Q: The target is a DUF2190 family protein from Gammaproteobacteria: MAKNYVSTGSQHTFVAPAGGVTSGKPVKIGALTVVPLESAAAGEEFSGALGGVWLLPCDTALTLGAAVKWDGAKLVADTTKDADDFGKLLSGGASGYAEALIVQ

The starting nanobody, numbered sequentially along its chain, is: QVQLQESGGGLVQAGGSLRLSCAASGSISSISVMGWYRQAPGKEREFVATISSLGLPNYADSVKGRFTISRDNAKNTVYLQMNSLKPEDTAVYYCAVLEPSGGGGYRIEYYWGQGTQVTVSS

Here is the predicted structure of the unmutated complex.
């Protein structure tokens, strides 16, 4: 029986980086992909999701199963320079939005 | 059922501005996306801009920097501020509500407005 279990790891408390965080808008914390569950100013604590499926703006050319990054405004191809790792699409982006799975 | 009422179209000179509005009545989900699409004569309907209930926008490259989408969740109303209009922006502009399929987003259900004509003269 493992005695070192803490949580599922589905969410965690973080300190907001410079510029703060906005609820529902992906942010990178170190190597982690995080979606804030609440907005917070820089230096304030917030709860962030470390997994799950998120409805986000997306390049219209991307399709189901594509590996994606976050460029600060939308999901983009994983070959995009200077964008943050995010995960993979569970829908196409043709509508301008997609469902995207966080993949750490 | 969702019903959409568009307004704000018209005739404007190149370089001018217009503001489109679209109010949704009926039930829309908390994860609905609202947006604008346009269809010029002889062309297919194309994506212009979308915005989620969280206020996260997306824009077609051809309008980015000139158009601004915004949303009032309390009124279920989406707005499109169109600046620096060009003759190429001439089209019927359709308001839409997009409903993801609730965990299988490979199907998006669209609810469309009747459209409003935007004409940009040179």

A: All structures and outcomes here come from comparing computer-predicted complexes, not from measurement.

Q: What do the binder replacements p.Leu56Gly and p.Asn58Ser do?

A: In CDR2, Leu56 rests against target Lys25 and Pro57, its backbone hydrogen-bonding to Tyr97. Binder Asn58 meets target Pro57 and hydrogen-bonds to the backbone of Cys58 and Gly96. The variant is predicted to be severely damaging. No reliable binding arrangement emerges, perhaps because the shorter residues cannot reach those partners.

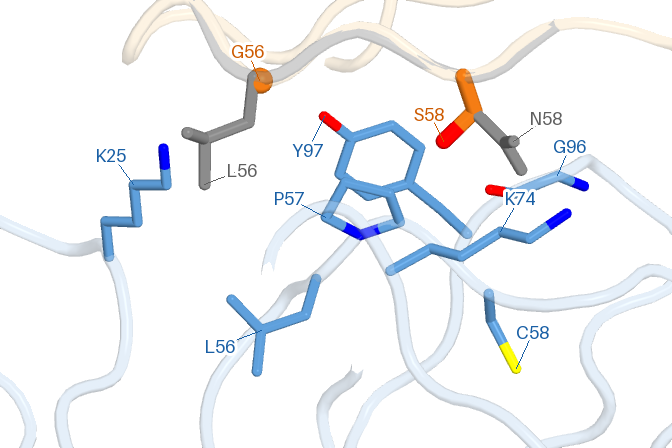
Replacements p.Leu56Gly and p.Asn58Ser are overlaid on the baseline pose, old side chains gray and new orange, with target Lys25, Pro57 and Tyr97 in blue. Dashes in these pictures mark polar contacts in a single prediction; the text follows the consensus of the predictions, so the two can differ.

Q: What about p.Thr50Asn with p.Gly105Thr?

A: Binder Thr50, in CDR2, contacts target Tyr97, while Gly105, in CDR3, grazes target Glu99. The calculation strongly disfavors the pair and cannot place the binder confidently. A more polar residue may suit the aromatic neighbor poorly.

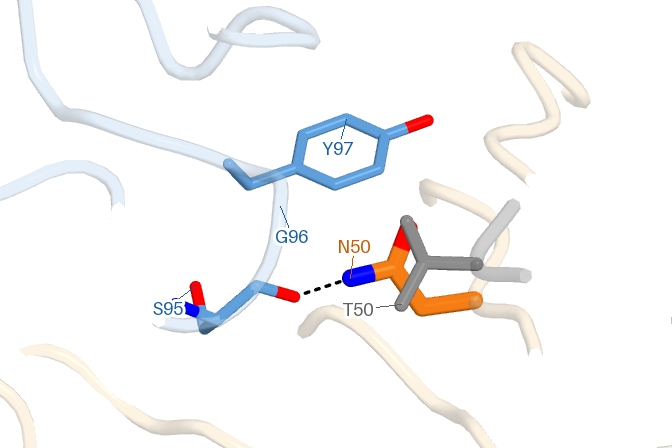
Replacement p.Thr50Asn appears beside target Ser95, Gly96 and Tyr97.

Q: And p.Tyr110Gln?

A: This CDR3 tyrosine leans on target Ser95. Its replacement is predicted to be advantageous and enters the baseline. Glutamine only brushes that serine, so a flexible polar side chain may fit beside the loop more easily than a ring.

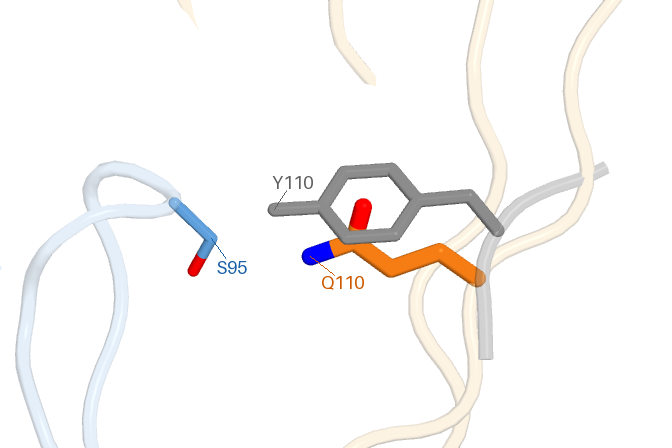
Replacement p.Tyr110Gln is shown with target Ser95.

Q: How do p.Asn58His and p.Pro100Leu fare?

A: Binder Asn58 bonds to the target backbone, and Pro100, in CDR3, touches target Leu55. The modelled interaction gets much weaker, leaving no dependable pose. Histidine may be unable to reproduce the amide's hydrogen bonds, though either replacement could be responsible.

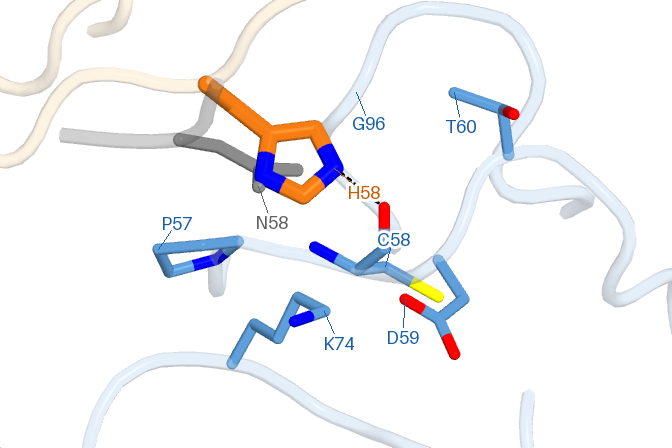
Target Pro57, Cys58 and Gly96 surround p.Asn58His.

Q: What happens with p.Ser52Val and p.Tyr106Asn?

A: Binder Ser52, in CDR2, touches target Tyr97 and bonds to it through its backbone; Tyr106, in CDR3, skims target Ser91. This variant is disfavored. Val52 meets target Leu55 instead, and Asn106 has no steady partner. Target Tyr97 loses its links to binder Thr50 and Leu56, which may outweigh its new contact with binder Leu98 and a new bond from Thr50 to target Gly96.

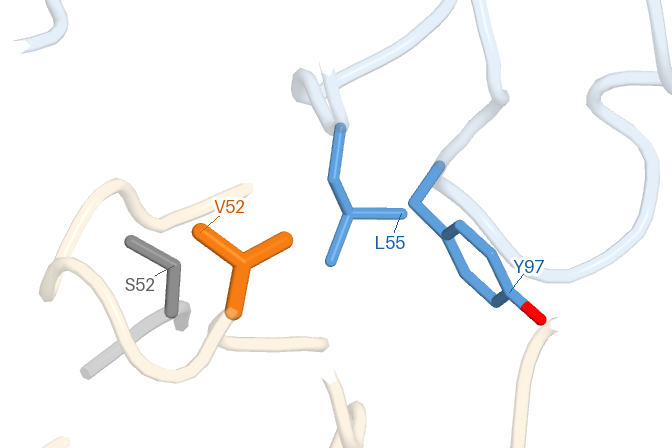
Replacement p.Ser52Val appears with target Leu55 and Tyr97.

Q: Suppose the binder carries p.Asn58Ala and p.Tyr106Ala?

A: Asn58 bridges target Cys58 and Gly96, whereas Tyr106 hardly reaches target Ser91. The calculation heavily disfavors this, with no trustworthy placement. Losing the amide seems the likelier cause.

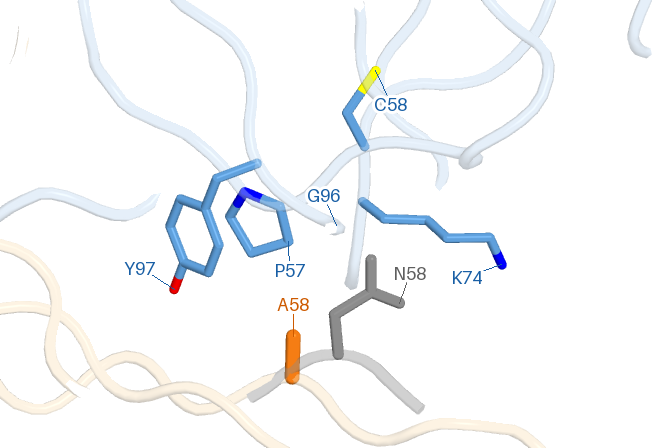
Replacement p.Asn58Ala faces target Pro57, Cys58 and Gly96.

Q: What of p.Ile51Val plus p.Leu56Tyr?

A: In CDR2, Ile51 grazes target Tyr97, and Leu56 lies against target Lys25 and Pro57. The pair is predicted to be very damaging. The pose becomes uncertain, possibly because tyrosine is too bulky for leucine's place.

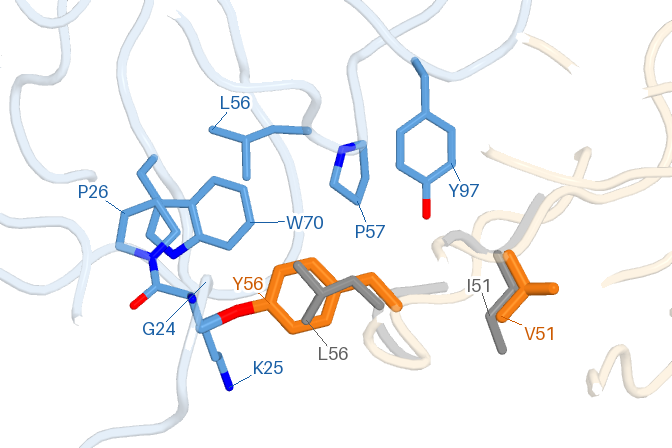
Replacements p.Ile51Val and p.Leu56Tyr appear with target Lys25, Pro57 and Tyr97.

Q: And p.Asn58Ala alone?

A: It removes the amide that bonds to target Cys58 and Gly96. The modelled interaction gets far weaker. This replacement is enough to unsettle the pose, suggesting that those hydrogen bonds anchor the binder.

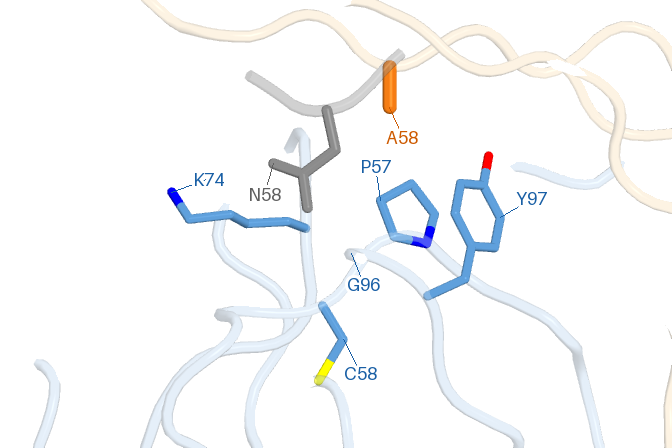
Target Cys58, Gly96 and Tyr97 are drawn around p.Asn58Ala.

Q: How about p.Asn58Glu with p.Ile108Asn?

A: Binder Asn58 holds the target backbone, while Ile108, in CDR3, lightly contacts target Leu55, Ser91, Ser95 and Tyr97. The variant is strongly disfavored and yields no reliable complex. One plausible reason is that glutamate's longer, charged side chain cannot donate hydrogen bonds.

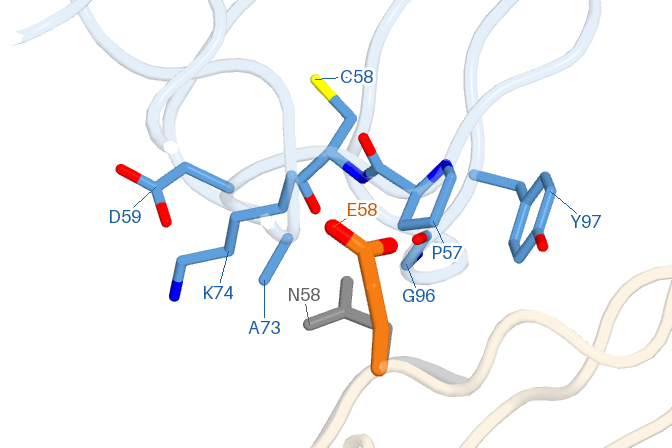
Replacement p.Asn58Glu is overlaid on the baseline pose near target Cys58, Lys74 and Gly96.

Q: What follows from p.Leu54Tyr and p.Tyr106Arg?

A: Binder Leu54, in CDR2, brushes target Ser23 and Gly24, as Tyr106 does target Ser91. The modelled interaction gets weaker. Tyr54 keeps the same faint contacts and Arg106 makes no lasting ones, which explains little.

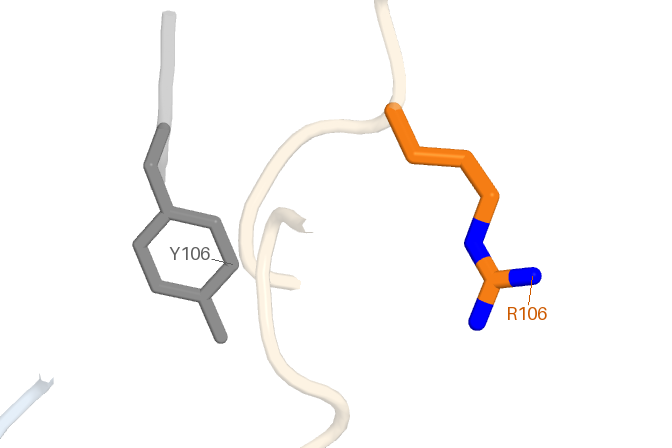
Replacement p.Tyr106Arg is shown with the old binder overlaid on the new pose and no target residue close enough to draw.

Q: And p.Leu54Tyr with p.Ser29Gly?

A: Binder Leu54 skims target Ser23 and Gly24; Ser29, in CDR1, has no consistent partner. This combination is predicted to be highly damaging, and the binder's placement is unresolved. Glycine might loosen CDR1, but the contacts offer no clear cause.

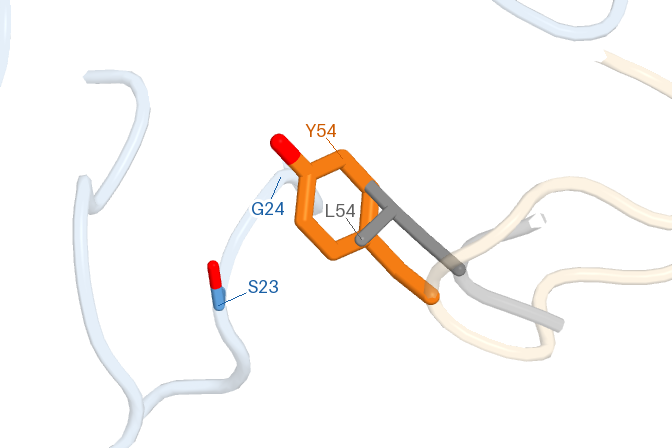
Replacement p.Leu54Tyr sits near target Ser23 and Gly24.

Q: What does p.Leu54Ser do by itself?

A: The leucine only just reaches target Ser23 and Gly24. The calculation strongly disfavors serine and finds no convincing pose. Such slight contacts cannot explain that; leucine may instead help shape CDR2.

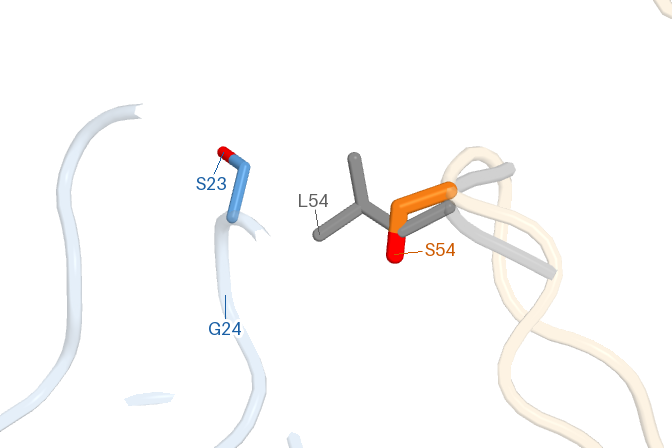
Target Ser23 and Gly24 accompany p.Leu54Ser.

Q: What about p.Leu54Ile and p.Asn58Phe?

A: Binder Leu54 grazes target Ser23 and Gly24, and Asn58 bonds to target Cys58 and Gly96. The modelled interaction gets much weaker, without a credible arrangement. Phenylalanine's inability to form those bonds probably contributes.

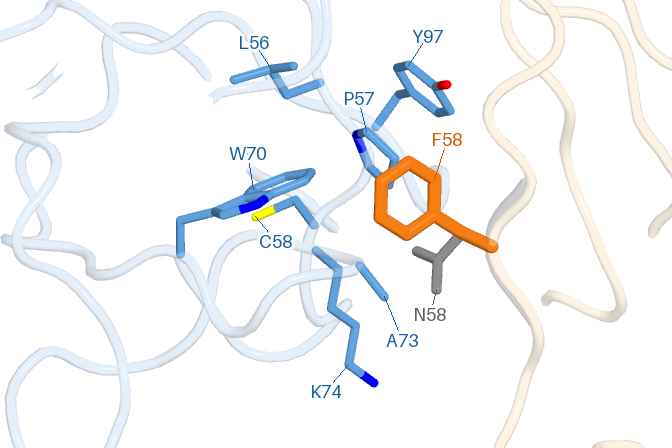
Replacement p.Asn58Phe is overlaid on the baseline pose by target Pro57, Cys58 and Trp70.

Q: How do p.Thr50Val and p.Tyr106Arg fare together?

A: Binder Thr50 lies against target Tyr97, and Tyr106 brushes target Ser91. The pair is predicted to be highly advantageous, and both join the baseline. Val50 contacts target Gly96 and Tyr97, while Arg106 has no steady partner. Exchanging a hydroxyl for a methyl plausibly suits this nonpolar patch, although no variant isolates it.

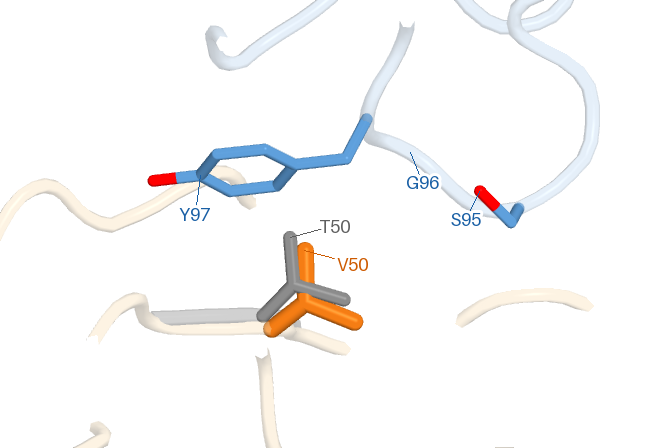
Replacement p.Thr50Val appears beside target Ser95, Gly96 and Tyr97.

Q: On that baseline, what do p.Ser52Val and p.Pro100Val do?

A: Binder Ser52 touches and hydrogen-bonds to target Tyr97; Pro100 rests on target Leu55. The calculation favors this variant, which becomes the baseline. Val52 nestles against target Leu55, Leu56 and Pro57, while Val100 only grazes Leu55. Binder Leu98 gains target Leu55 and Tyr97, and binder Phe47 gains target Ser95. Meanwhile binder Val33 loses target Leu55, and binder Val50 and Leu56 lose their links to target Tyr97.

Nonpolar contact may compensate for the lost hydrogen bonds. Since p.Ser52Val also belongs to a disfavored pair, any benefit may depend on its companions.

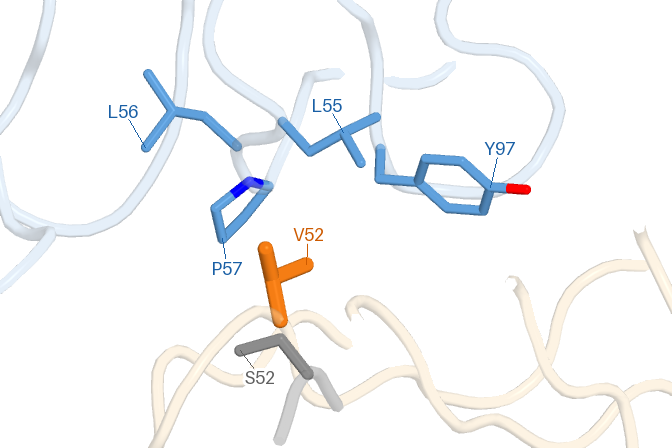
Replacement p.Ser52Val is drawn with target Leu55, Leu56, Pro57 and Tyr97.

Q: And p.Val33Ile?

A: This CDR1 valine contacts target Tyr97. The replacement is predicted to be damaging. Ile33 also reaches target Leu55, but binder Val52 loses it, suggesting competition for space.

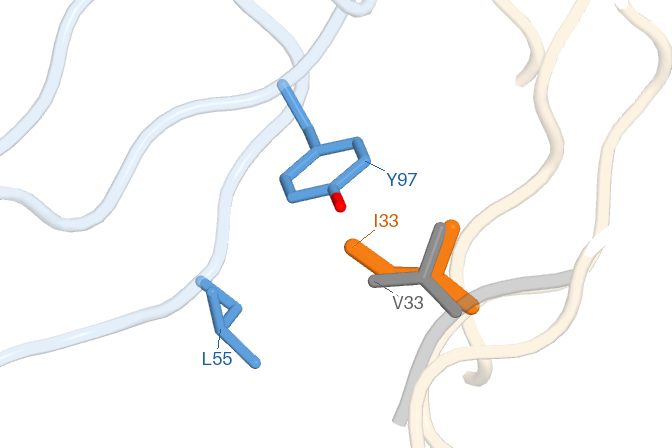
Target Leu55 and Tyr97 appear beside p.Val33Ile.

Q: What happens with p.Asn58Asp and p.Leu98Lys?

A: Binder Asn58 bonds to the target backbone, and Leu98, in CDR3, covers target Leu55 and Tyr97. The variant is heavily disfavored, with no settled pose. Aspartate lacks the amide's donor and lysine brings charge to a nonpolar patch, so either could be at fault.

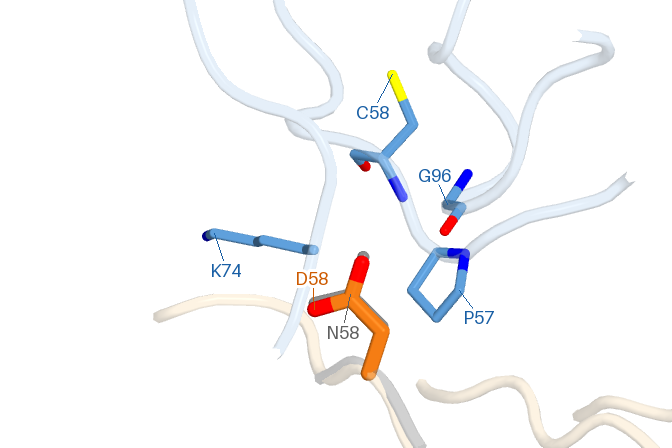
Replacement p.Asn58Asp is overlaid on the baseline pose near target Pro57, Cys58 and Gly96.

Q: What about p.Leu98Ile with p.Val100Thr?

A: Binder Leu98 contacts target Leu55 and Tyr97, and Val100 skims the former. The pair is predicted to be tolerated, with essentially no change, so the baseline stays. Ile98 keeps only target Tyr97, Thr100 still brushes target Leu55, and binder Ile108 gains target Glu99, perhaps balancing the loss.

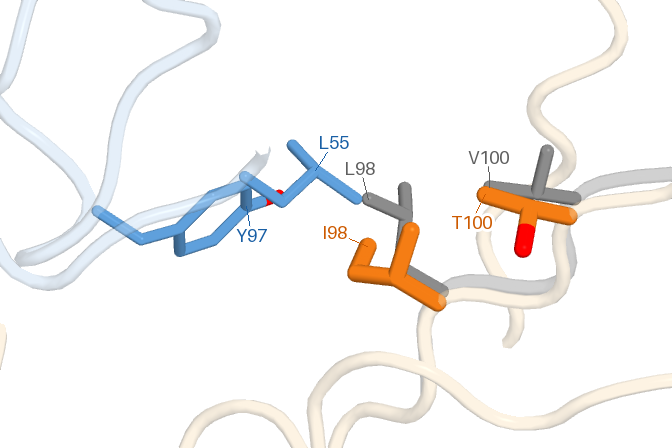
Replacements p.Leu98Ile and p.Val100Thr appear with target Leu55 and Tyr97.

Q: Which design comes out best overall?

A: The one carrying p.Thr50Val, p.Ser52Val, p.Pro100Val, p.Tyr106Arg and p.Tyr110Gln has a confidently modelled interface and is strongly favored over the start: QVQLQESGGGLVQAGGSLRLSCAASGSISSISVMGWYRQAPGKEREFVAVIVSLGLPNYADSVKGRFTISRDNAKNTVYLQMNSLKPEDTAVYYCAVLEVSGGGGRRIEQYWGQGTQVTVSS

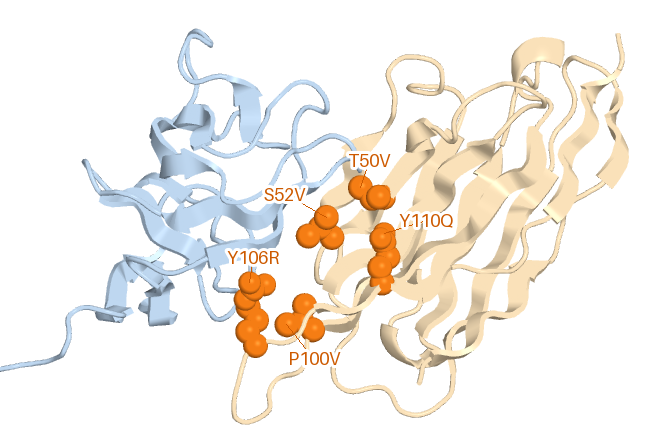
The final complex shows the target in pale blue and the binder in pale orange, with replaced side chains as orange spheres.

Q: What does this target want from a binder?

A: The predictions favor an asparagine at binder position 58, bonding to the backbone of target Cys58 and Gly96, amid compact nonpolar side chains. Binder Val33, Val50, Val52, Leu56 and Leu98 together cover target Leu55, Pro57, Gly96 and Tyr97. From the framework, Tyr37 bonds to the backbone of target Ser95, and Phe47 lies against the same loop.

At the edge, glutamine is favored over tyrosine at binder position 110. Binder Arg106 forms a salt bridge with target Glu99 in the final model, though not when first introduced, and binder Lys64 sits near target Lys74, a possible repulsion.

The calculation disfavors every variant that replaces binder Asn58, Leu54 or Leu56, although only p.Asn58Ala and p.Leu54Ser are examined alone. It also argues against enlarging binder Val33 to isoleucine and, less certainly, against asparagine at position 50 or lysine at 98.